Substitutions in a nanobody directed at a Streptomyces acyl carrier protein

The target, a Streptomyces acyl carrier protein or one domain of it, had the sequence: MSQDTTVRAAGTGDDASSGAIVTDVMVTITGLPPEVCARPTAALANDLGVDSLQLLEIVETLQGRLGIVVADEVTARVRSVADLQDAVARLMAPAS

The starting nanobody had the sequence: EVQLVESGGGLVQAGGSLRLSCVASGITLSGRVVAWYRQPPGNERDWVATIKRELTYYADSVKGRFTVSRDNAKNTLYLQMNSLEPEDTATYYCWDDEEQIWGQGTLVTVSS

Structure prediction before any mutation:
């Protein structure tokens, strides 16, 4: 509801966390509300109904949105919302 | 034209029950992700319940009291509301994820 319409186009320092972007992508792909998609203990398959095709769609969308590459072995290990959030956070972390 | 039309709202005493209906036209609800939201007077619209195929999801504030269900033959989404409290007073809306549309809403008033 409370959408902020200020400074959307410019490349400002990104205030949105990678966790927020993961939640937004999951809401878009699964159709489930953010309160459900953000539950770290939720199993992607059993609790959210995410099959392997949807997981690939989520990963592809995150790669495009965040400019990251998620290796196939990382994708294969993701089971829960927390697993996905952690994987993205590690890929976004500064290398130094 | 795609429409969602809610009904079944009204005035009810605390502790009472109501069943809300959302009839869809222009789409088939079967297989879709559909949900109930509510907007208390002067407040933001809050998520209440979602049904996705056979899975159901509830906000913590309504879990155990509300049940969402779908009748595919009638193309209708239901919300059974039991043990109603004054805090449940709100306009209740049906929402379809695929079309990204809302119904017009139905007002529920729970008196103490």
């Amino acid at each position: 509801m409370s959408q902020d319409t200020t400074v959307r186009a410019a490349g400002t320092g990104d205030d949105a966390s990678s966790g927020a972007i993961v939640t937004d992508v999951m809401v878009t792909i699964t159709g489930l509300p953010p309160e459900v998609c953000a539950r770290p203990t939720a199993a992607l398959a059993n609790d959210l109904g995410v099959d392997s095709l949807q997981l690939l769609e989520i990963v592809e969308t995150l790669q495009g949105r965040l400019g990251i590459v998620v290796a196939d072995e990382v994708t294969a290990r993701v089971r829960s919302v927390a697993d996905l959030q952690d994987a993205v956070a590690r890929l976004m972390a500064p290398a130094s | 034209e795609v429409q969602l039309v809610e009904s079944g709202g009204g005035l009810v005493q605390a502790g009472g029950s109501l069943r809300l209906s959302c009839v869809a036209s222009g789409i088939t609800l079967s297989g879709r992700v559909v949900a109930w939201y509510r907007q208390p007077p002067g407040n933001e619209r809050d998520w209440v319940a979602t049904i996705k195929r056979e899975l159901t999801y509830y906000a913590d504030s309504v879990k155990g009291r509300f049940t969402v269900s779908r009748d595919n033959a009638k193309n209708t989404l239901y919300l059974q509301m039991n043990s109603l409290e004054p805090e449940d007073t709100a306009t209740y809306y049906c929402w379809d994820d695929e079309e990204q549309i809302w119904g017009q809403g139905t007002l529920v008033t729970v008196s103490s």

Both chains were numbered sequentially, without an antibody numbering scheme. The site comprised the target loop G31 to P33, the loop around G49, and adjoining helical residues, including T30, V36, D47, L48 and Q54. Binder residues V33 in CDR1 and D97 in CDR3 lay against target G31, while K52 and Y57 in CDR2 met target L32 and the stretch from D47 to G49. In the binder framework, W47 covered target P33, E35 and V36, and K63 sat near the like-charged target R39.

All structures and effects described here were computed from predicted complexes rather than measured. Each variant was built on and compared with the incumbent, the best design up to that point, initially the starting nanobody.

The first variant combined T to F at position 50, K to S at position 52 and Y to L at position 57. T50 had grazed target L32 and P33. K52 and Y57 had both packed on target L32, with K52 hydrogen bonding to the target backbone at L48 and G49, and Y57 at D47. Once these substitutions were introduced, the nanobody became a much weaker predicted binder. No reliable pose emerged, possibly because serine could not reach the backbone that lysine had held.

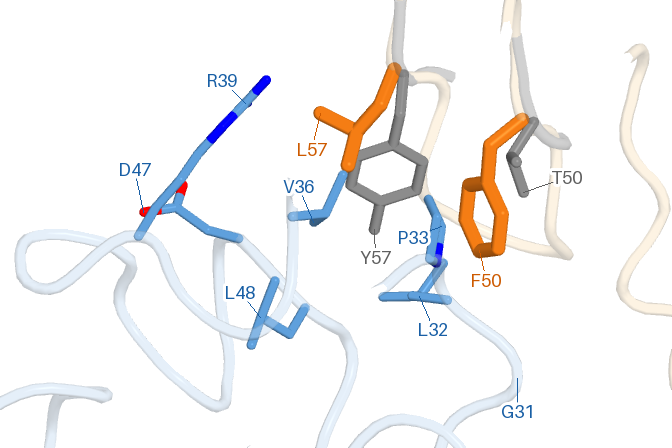
Y57L and T50F overlaid on the incumbent's pose near target L32, P33 and V36, with old side chains gray, new ones orange and target residues blue. Dashes in these pictures mark polar contacts in a single prediction; only those that persist from model to model count as bonds in the text.

The next variant carried T to I at position 50, K to S at position 52 and R to Y at position 53, where CDR2 arginine had only brushed target G49. Its predicted binding trailed the incumbent's by a wide margin. The placement was uncertain, and shortening K52 was again a plausible, though not isolated, cause.

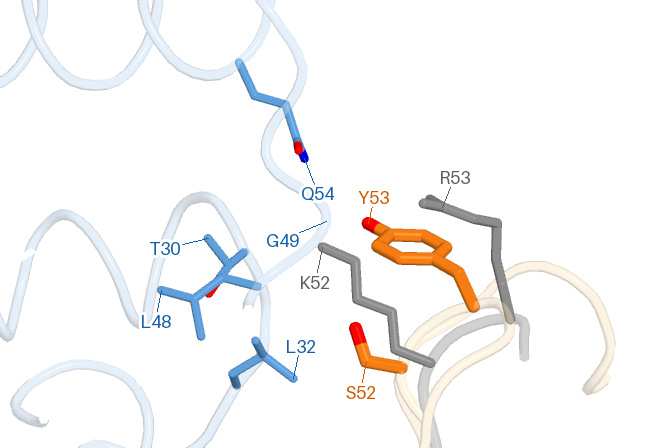
K52S and R53Y overlaid on the incumbent's pose near target L32, L48 and G49.

L to E at position 55 was paired with D to Q at position 97. L55 in CDR2 had skimmed target N46 to G49, and D97 had rested on target G31. Next to the incumbent, this variant was predicted to bind far worse. It had no dependable pose; the new glutamate may have been repelled by target D47.

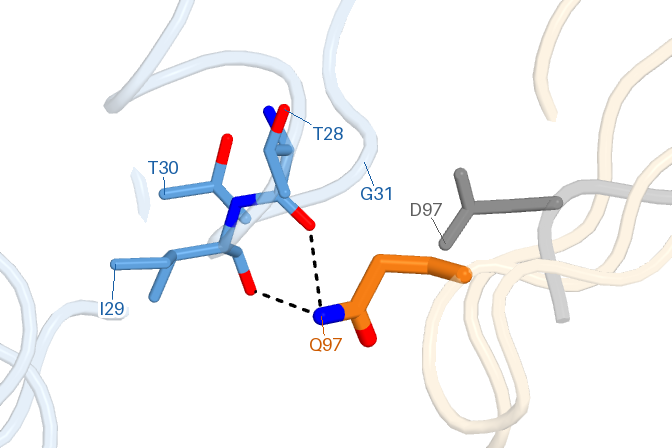
D97Q near target T28 to G31.

T to Y at position 50 and Y to F at position 57 altered the residue grazing target P33 and the ring covering target L32, V36 and D47. With this pair, the nanobody was expected to bind much more loosely. No pose was settled. Tyrosine may have crowded position 50, although position 57 also lost its hydroxyl.

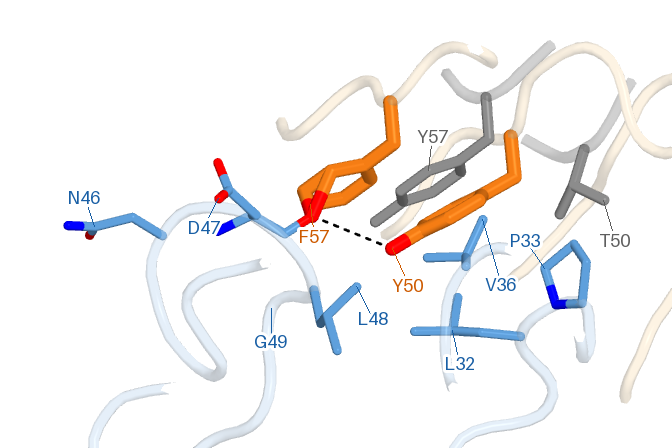
Y57F and T50Y near target L32, P33, V36 and D47.

V to D at position 33, L to N at position 55 and D to N at position 97 changed both residues against target G31 and the leucine near target L48. In models of the complex, the variant bound far less favorably than the incumbent. Its orientation was unresolved, perhaps because a charge at position 33 was costly to bury against glycine.

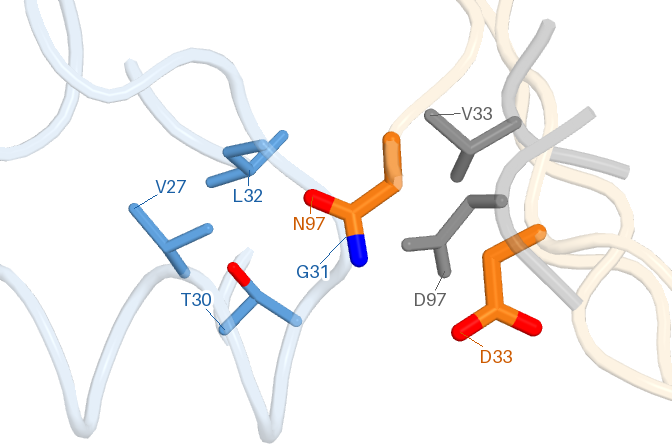
D97N and V33D near target T30, G31 and L32.

K to M at position 52, R to H at position 53 and Y to R at position 57 replaced the CDR2 residues along target L32 and D47 to G49. Following these substitutions, predicted binding was sharply reduced. No trustworthy pose was obtained. Methionine could not donate lysine's hydrogen bonds, and arginine probably suited the nonpolar target L32 and V36 poorly.

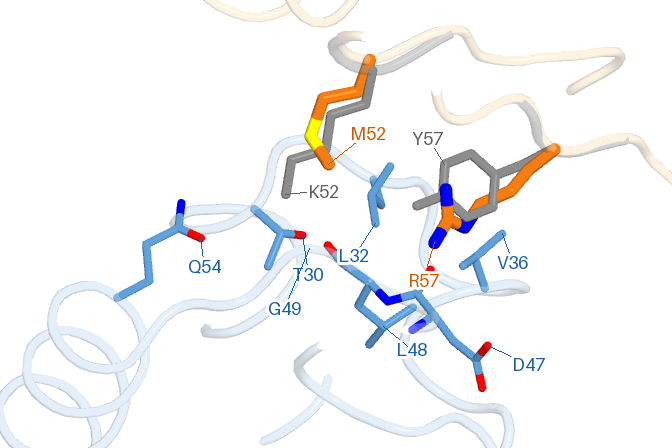
Y57R and K52M overlaid on the incumbent's pose near target L32, V36 and L48.

T to Y at position 50, K to Y at position 52 and D to S at position 97 affected contacts with target G31 to P33 and the L48 and G49 backbone. Once they were introduced, the nanobody became a far weaker binder in the prediction. It could not be placed reliably, and the added rings may have been too bulky beside target L32.

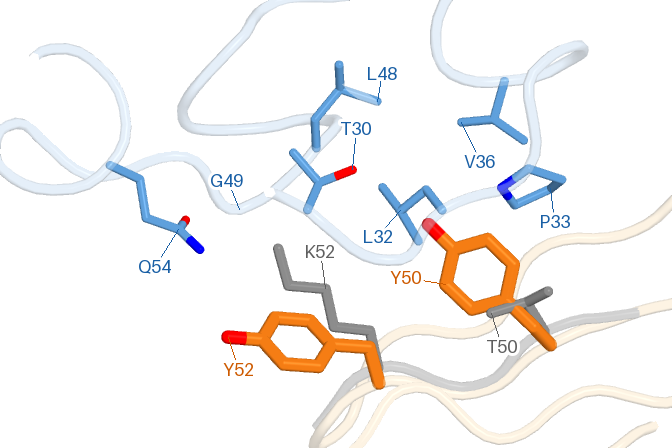
K52Y and T50Y overlaid on the incumbent's pose near target L32, P33 and G49.

Another variant joined V to I at position 33, L to A at position 55 and D to T at position 97, again changing the residues on target G31 and near target L48. Its computed binding fell well short of the incumbent's. I33 still packed on target G31, but T97 scarcely reached it and A55 made no stable contact. Binder K52 gained a hydrogen bond to the target T30 backbone, binder D60 formed a salt bridge with target R39, and binder K63 no longer sat close to that arginine. These gains left the size of the loss poorly explained.

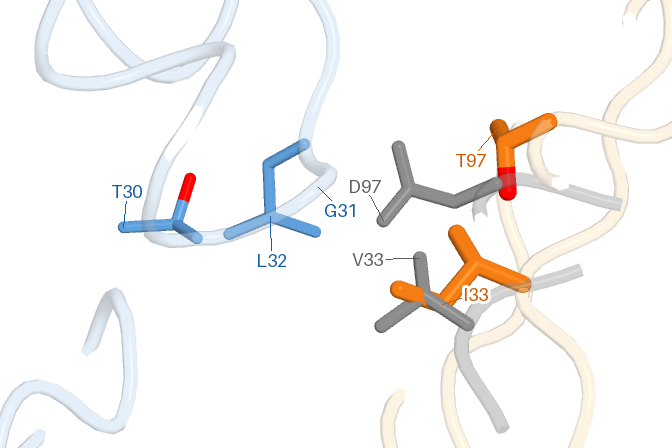
V33I and D97T near target T30, G31 and L32.

L to M at position 55 and Y to H at position 57 replaced the light contact along target N46 to G49 and the ring on target L32, V36 and D47. Next to the incumbent, the variant was predicted to bind worse. M55 packed on target D47 to G49, and binder T50 on target P33. H57 kept target V36 and the D47 backbone hydrogen bond but no longer packed on L32 or D47, suggesting that a smaller, more polar ring covered this patch less well.

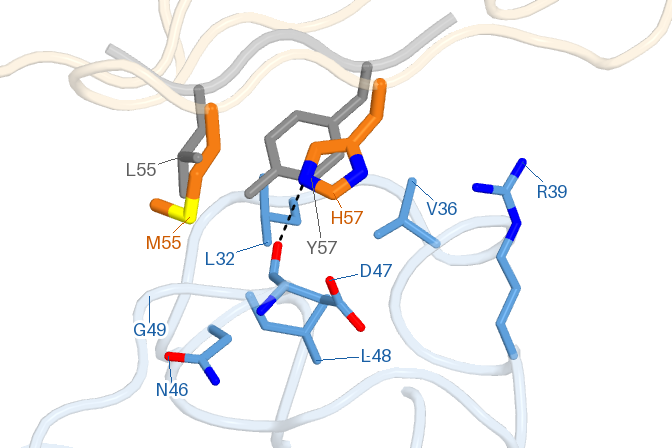
Y57H and L55M near target L32, V36 and D47 to G49.

V to T at position 33, K to R at position 52 and Y to F at position 57 were then combined. The old residues had met target G31, the L48 and G49 backbone, and the patch around L32, respectively. With these substitutions, the nanobody was predicted to bind more tightly, and the variant became the incumbent. T33 stayed on target G31 and hydrogen bonded to the T30 backbone. R52 kept lysine's contacts and added packing on target T30 and hydrogen bonds to its backbone and to Q54, as arginine's branched donor group would allow. F57 lost the target D47 hydrogen bond but extended its packing to L48. Binder T50 now packed on target L32, and binder R53 formed a salt bridge with target D51 and a hydrogen bond with Q54. No single substitution could be credited.

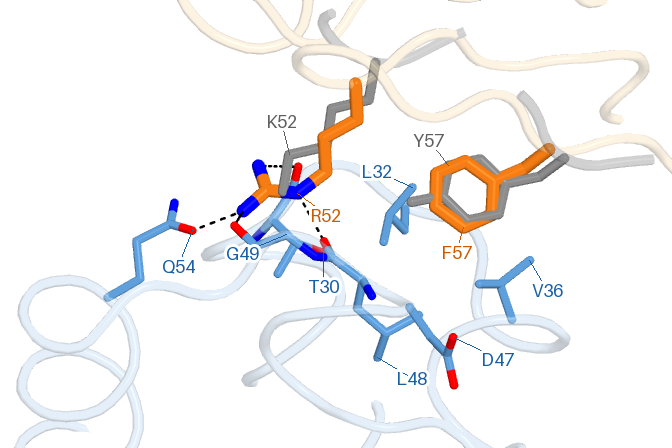
K52R and Y57F near target T30, L32, L48, G49 and Q54.

On this background, F to R at position 57 and D to S at position 97 replaced the ring on target L32, V36, D47 and L48 and the aspartate on target G31. In the modelled complex, the variant bound much less favorably than the incumbent. No clear pose emerged, consistent with a charged side chain being unwelcome on that largely hydrophobic patch.

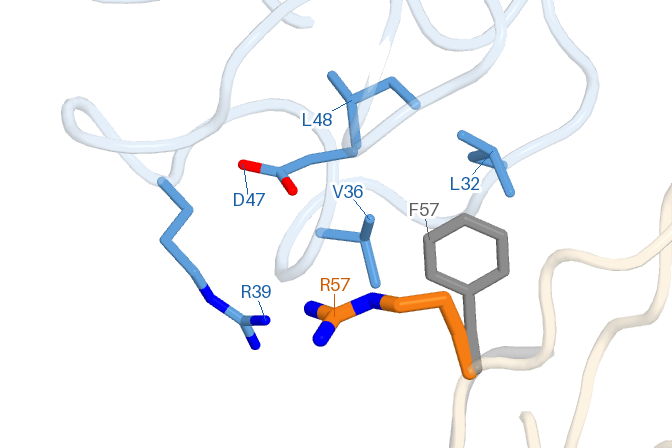
F57R overlaid on the incumbent's pose near target L32, V36 and L48.

R to K at position 52 came with L to R at position 55. R52 had bridged target T30, L48, G49 and Q54, and L55 had packed on target L48. Following these substitutions, predicted binding dropped steeply. K52 retained hydrogen bonds to target G49 and Q54 but not to T30 or L48, while R55 moved to target G49 and the A45 backbone. Binder T33 and R53 lost their bonds to target T30 and Q54, respectively, and binder T50 its packing on L32, suggesting that the wider network had loosened.

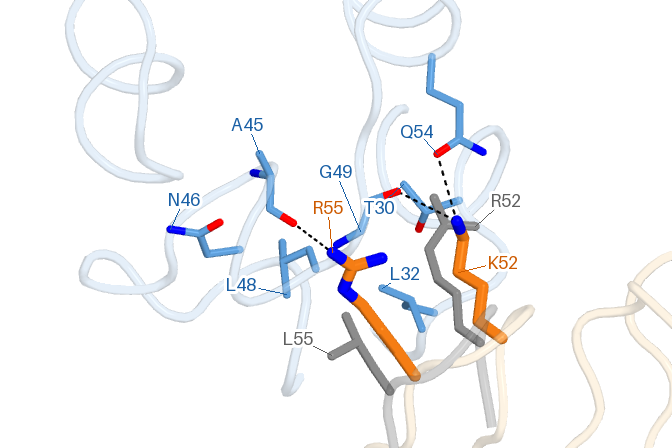
R52K and L55R near target T30, A45, L48, G49 and Q54.

R to Y at position 53 was combined with D to N at position 97. R53 had bonded to target D51, Q54 and the G49 backbone, and D97 had lain on target G31. Once these were introduced, the nanobody became a tighter predicted binder, and both were carried into a new incumbent. Y53 simply packed on target G49, N97 remained on G31, and binder T50 lost its packing on L32. The contacts did not explain the gain, although removing a charge beside target G31 may have eased burial.

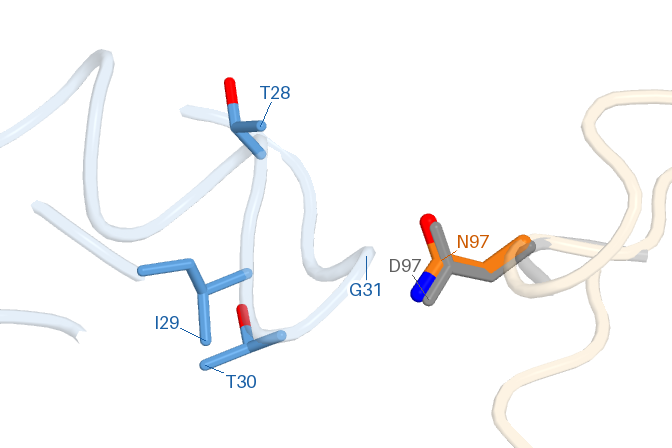
D97N near target T28 to G31.

T to N at position 33, Y to L at position 53 and N to D at position 97 changed the hydrogen bond to target T30 and the packing on target G49 and G31. Predicted binding by this variant lagged far behind the incumbent's. Its pose was indeterminate. Since aspartate at position 97 had supported a pose before, suspicion fell more on the other substitutions.

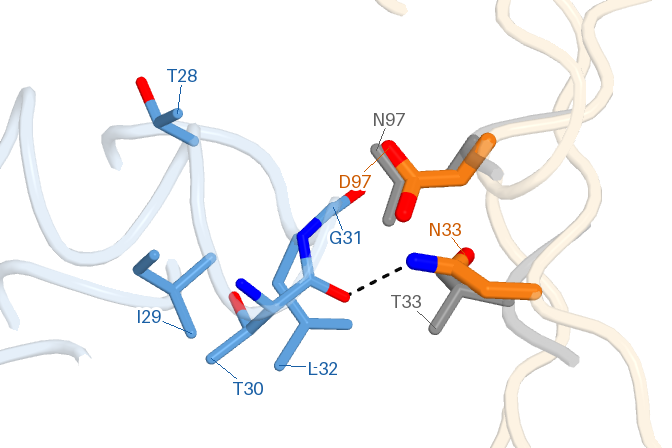
T33N and N97D near target T30, G31 and L32.

Y to L at position 53 and L to F at position 55 replaced the residues on target G49 and L48, respectively. Next to the incumbent, the variant was expected to bind worse. L53 still packed on target G49, whereas F55 met N46, D47 and G49 instead of L48, possibly a poor trade of hydrophobic for polar surface. That L53 permitted a pose also pointed to N33 in the preceding variant.

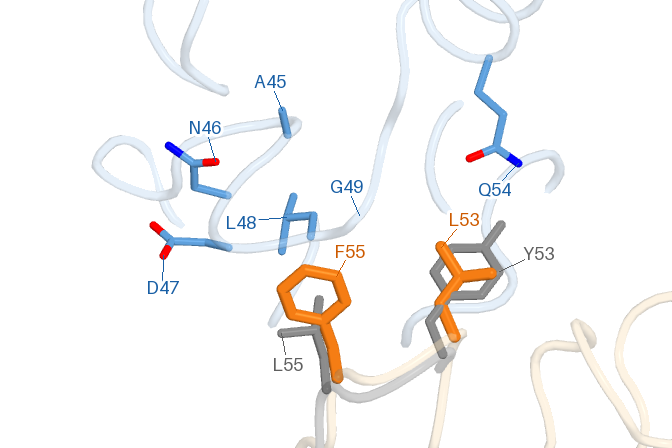
L55F and Y53L near target N46 to G49.

T to Q at position 50 and R to S at position 52 altered the slight contact with target L32 and P33 and the arginine linking target T30 to G49. With this pair, the nanobody was predicted to bind far more loosely. No credible pose remained, probably because serine was too short to span those target segments.

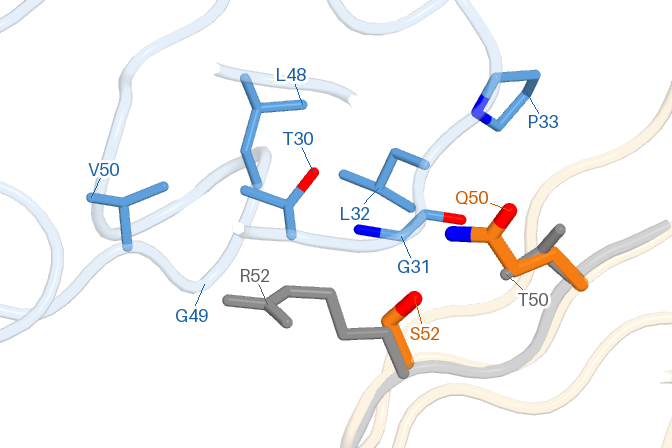
R52S and T50Q overlaid on the incumbent's pose near target T30, L32 and G49.

T to P at position 33 and L to I at position 55 changed the residues on target T30 and G31 and on target L48. In models of the complex, the variant bound much less favorably than the incumbent. Its placement was unreliable. Proline could not donate a hydrogen bond and may have distorted the binder backbone.

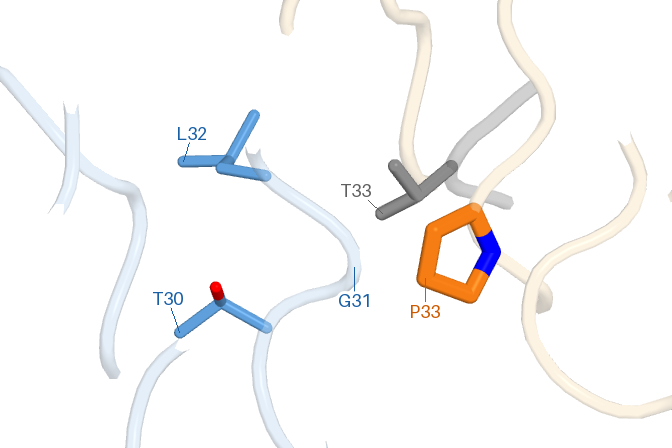
T33P near target T30, G31 and L32.

T to S at position 33 and Y to F at position 53 trimmed a methyl from the residue on target T30 and G31 and a hydroxyl from the ring on target G49. Following these substitutions, predicted binding was reduced. S33 kept the target T30 backbone bond but lost the packing on G31, while F53 stayed on G49 and binder T50 regained L32. Threonine's methyl therefore seemed useful, although the tyrosine hydroxyl might also have mattered.

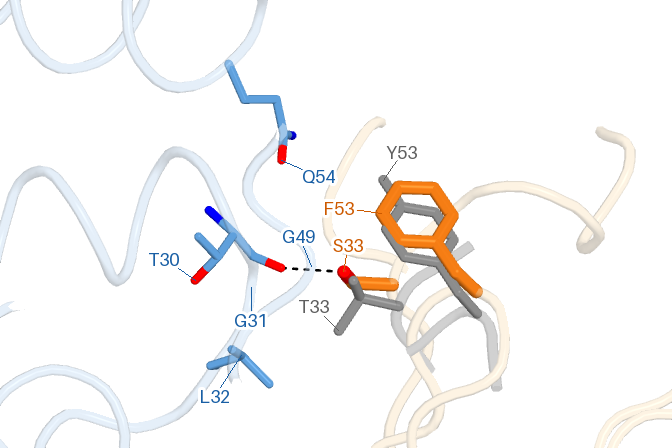
T33S and Y53F near target T30, G31 and G49.

T to Y at position 50 and F to V at position 57 replaced the residue grazing target P33 and the ring on target L32, V36, D47 and L48. Once they were introduced, the nanobody became a much weaker predicted binder. No pose was established; valine probably covered too little of the patch, and tyrosine may again have crowded position 50.

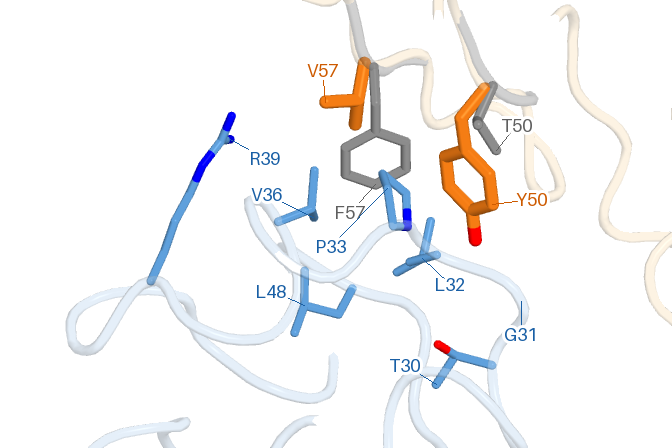
F57V and T50Y overlaid on the incumbent's pose near target L32, P33, V36 and L48.

The best design overall carried V to T at position 33, K to R at position 52, R to Y at position 53, Y to F at position 57 and D to N at position 97. It was predicted to bind far better than the starting nanobody, with a confidently modelled interface.

Its sequence was: EVQLVESGGGLVQAGGSLRLSCVASGITLSGRTVAWYRQPPGNERDWVATIRYELTFYADSVKGRFTVSRDNAKNTLYLQMNSLEPEDTATYYCWDNEEQIWGQGTLVTVSS

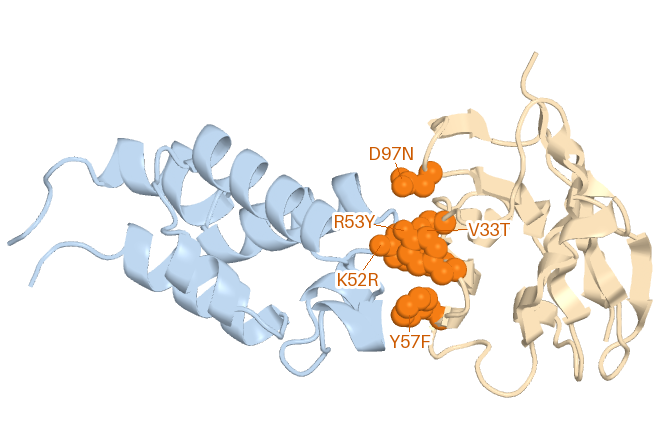
The whole final complex, with the target pale blue, the binder pale orange and side chains differing from the start as orange spheres.

Overall, the predictions favored a binder that hydrogen bonded to exposed target backbone and covered the neighboring hydrophobic surface. Binder position 52 was best served by a long, charged donor, with arginine linking target T30, L48, G49 and Q54. Position 57 suited an aromatic ring on target L32, V36 and L48, and position 33 suited threonine, which both bonded to target T30 and packed on G31. The favored supporting residues were Y53 on target G49, L55 on L48 and neutral N97 on G31. Binder W47, on target P33, E35 and V36, and W95, on G31, completed the interface but were never varied.

The predictions disfavored larger residues at binder position 50, uncharged residues at 52, arginine or aliphatic residues at 57, and aspartate, asparagine or proline at 33. Every variant that replaced L55 also scored below its incumbent, and extra salt bridges did not guarantee better predicted binding. Because substitutions were always made in groups, these preferences remained inferences about individual positions.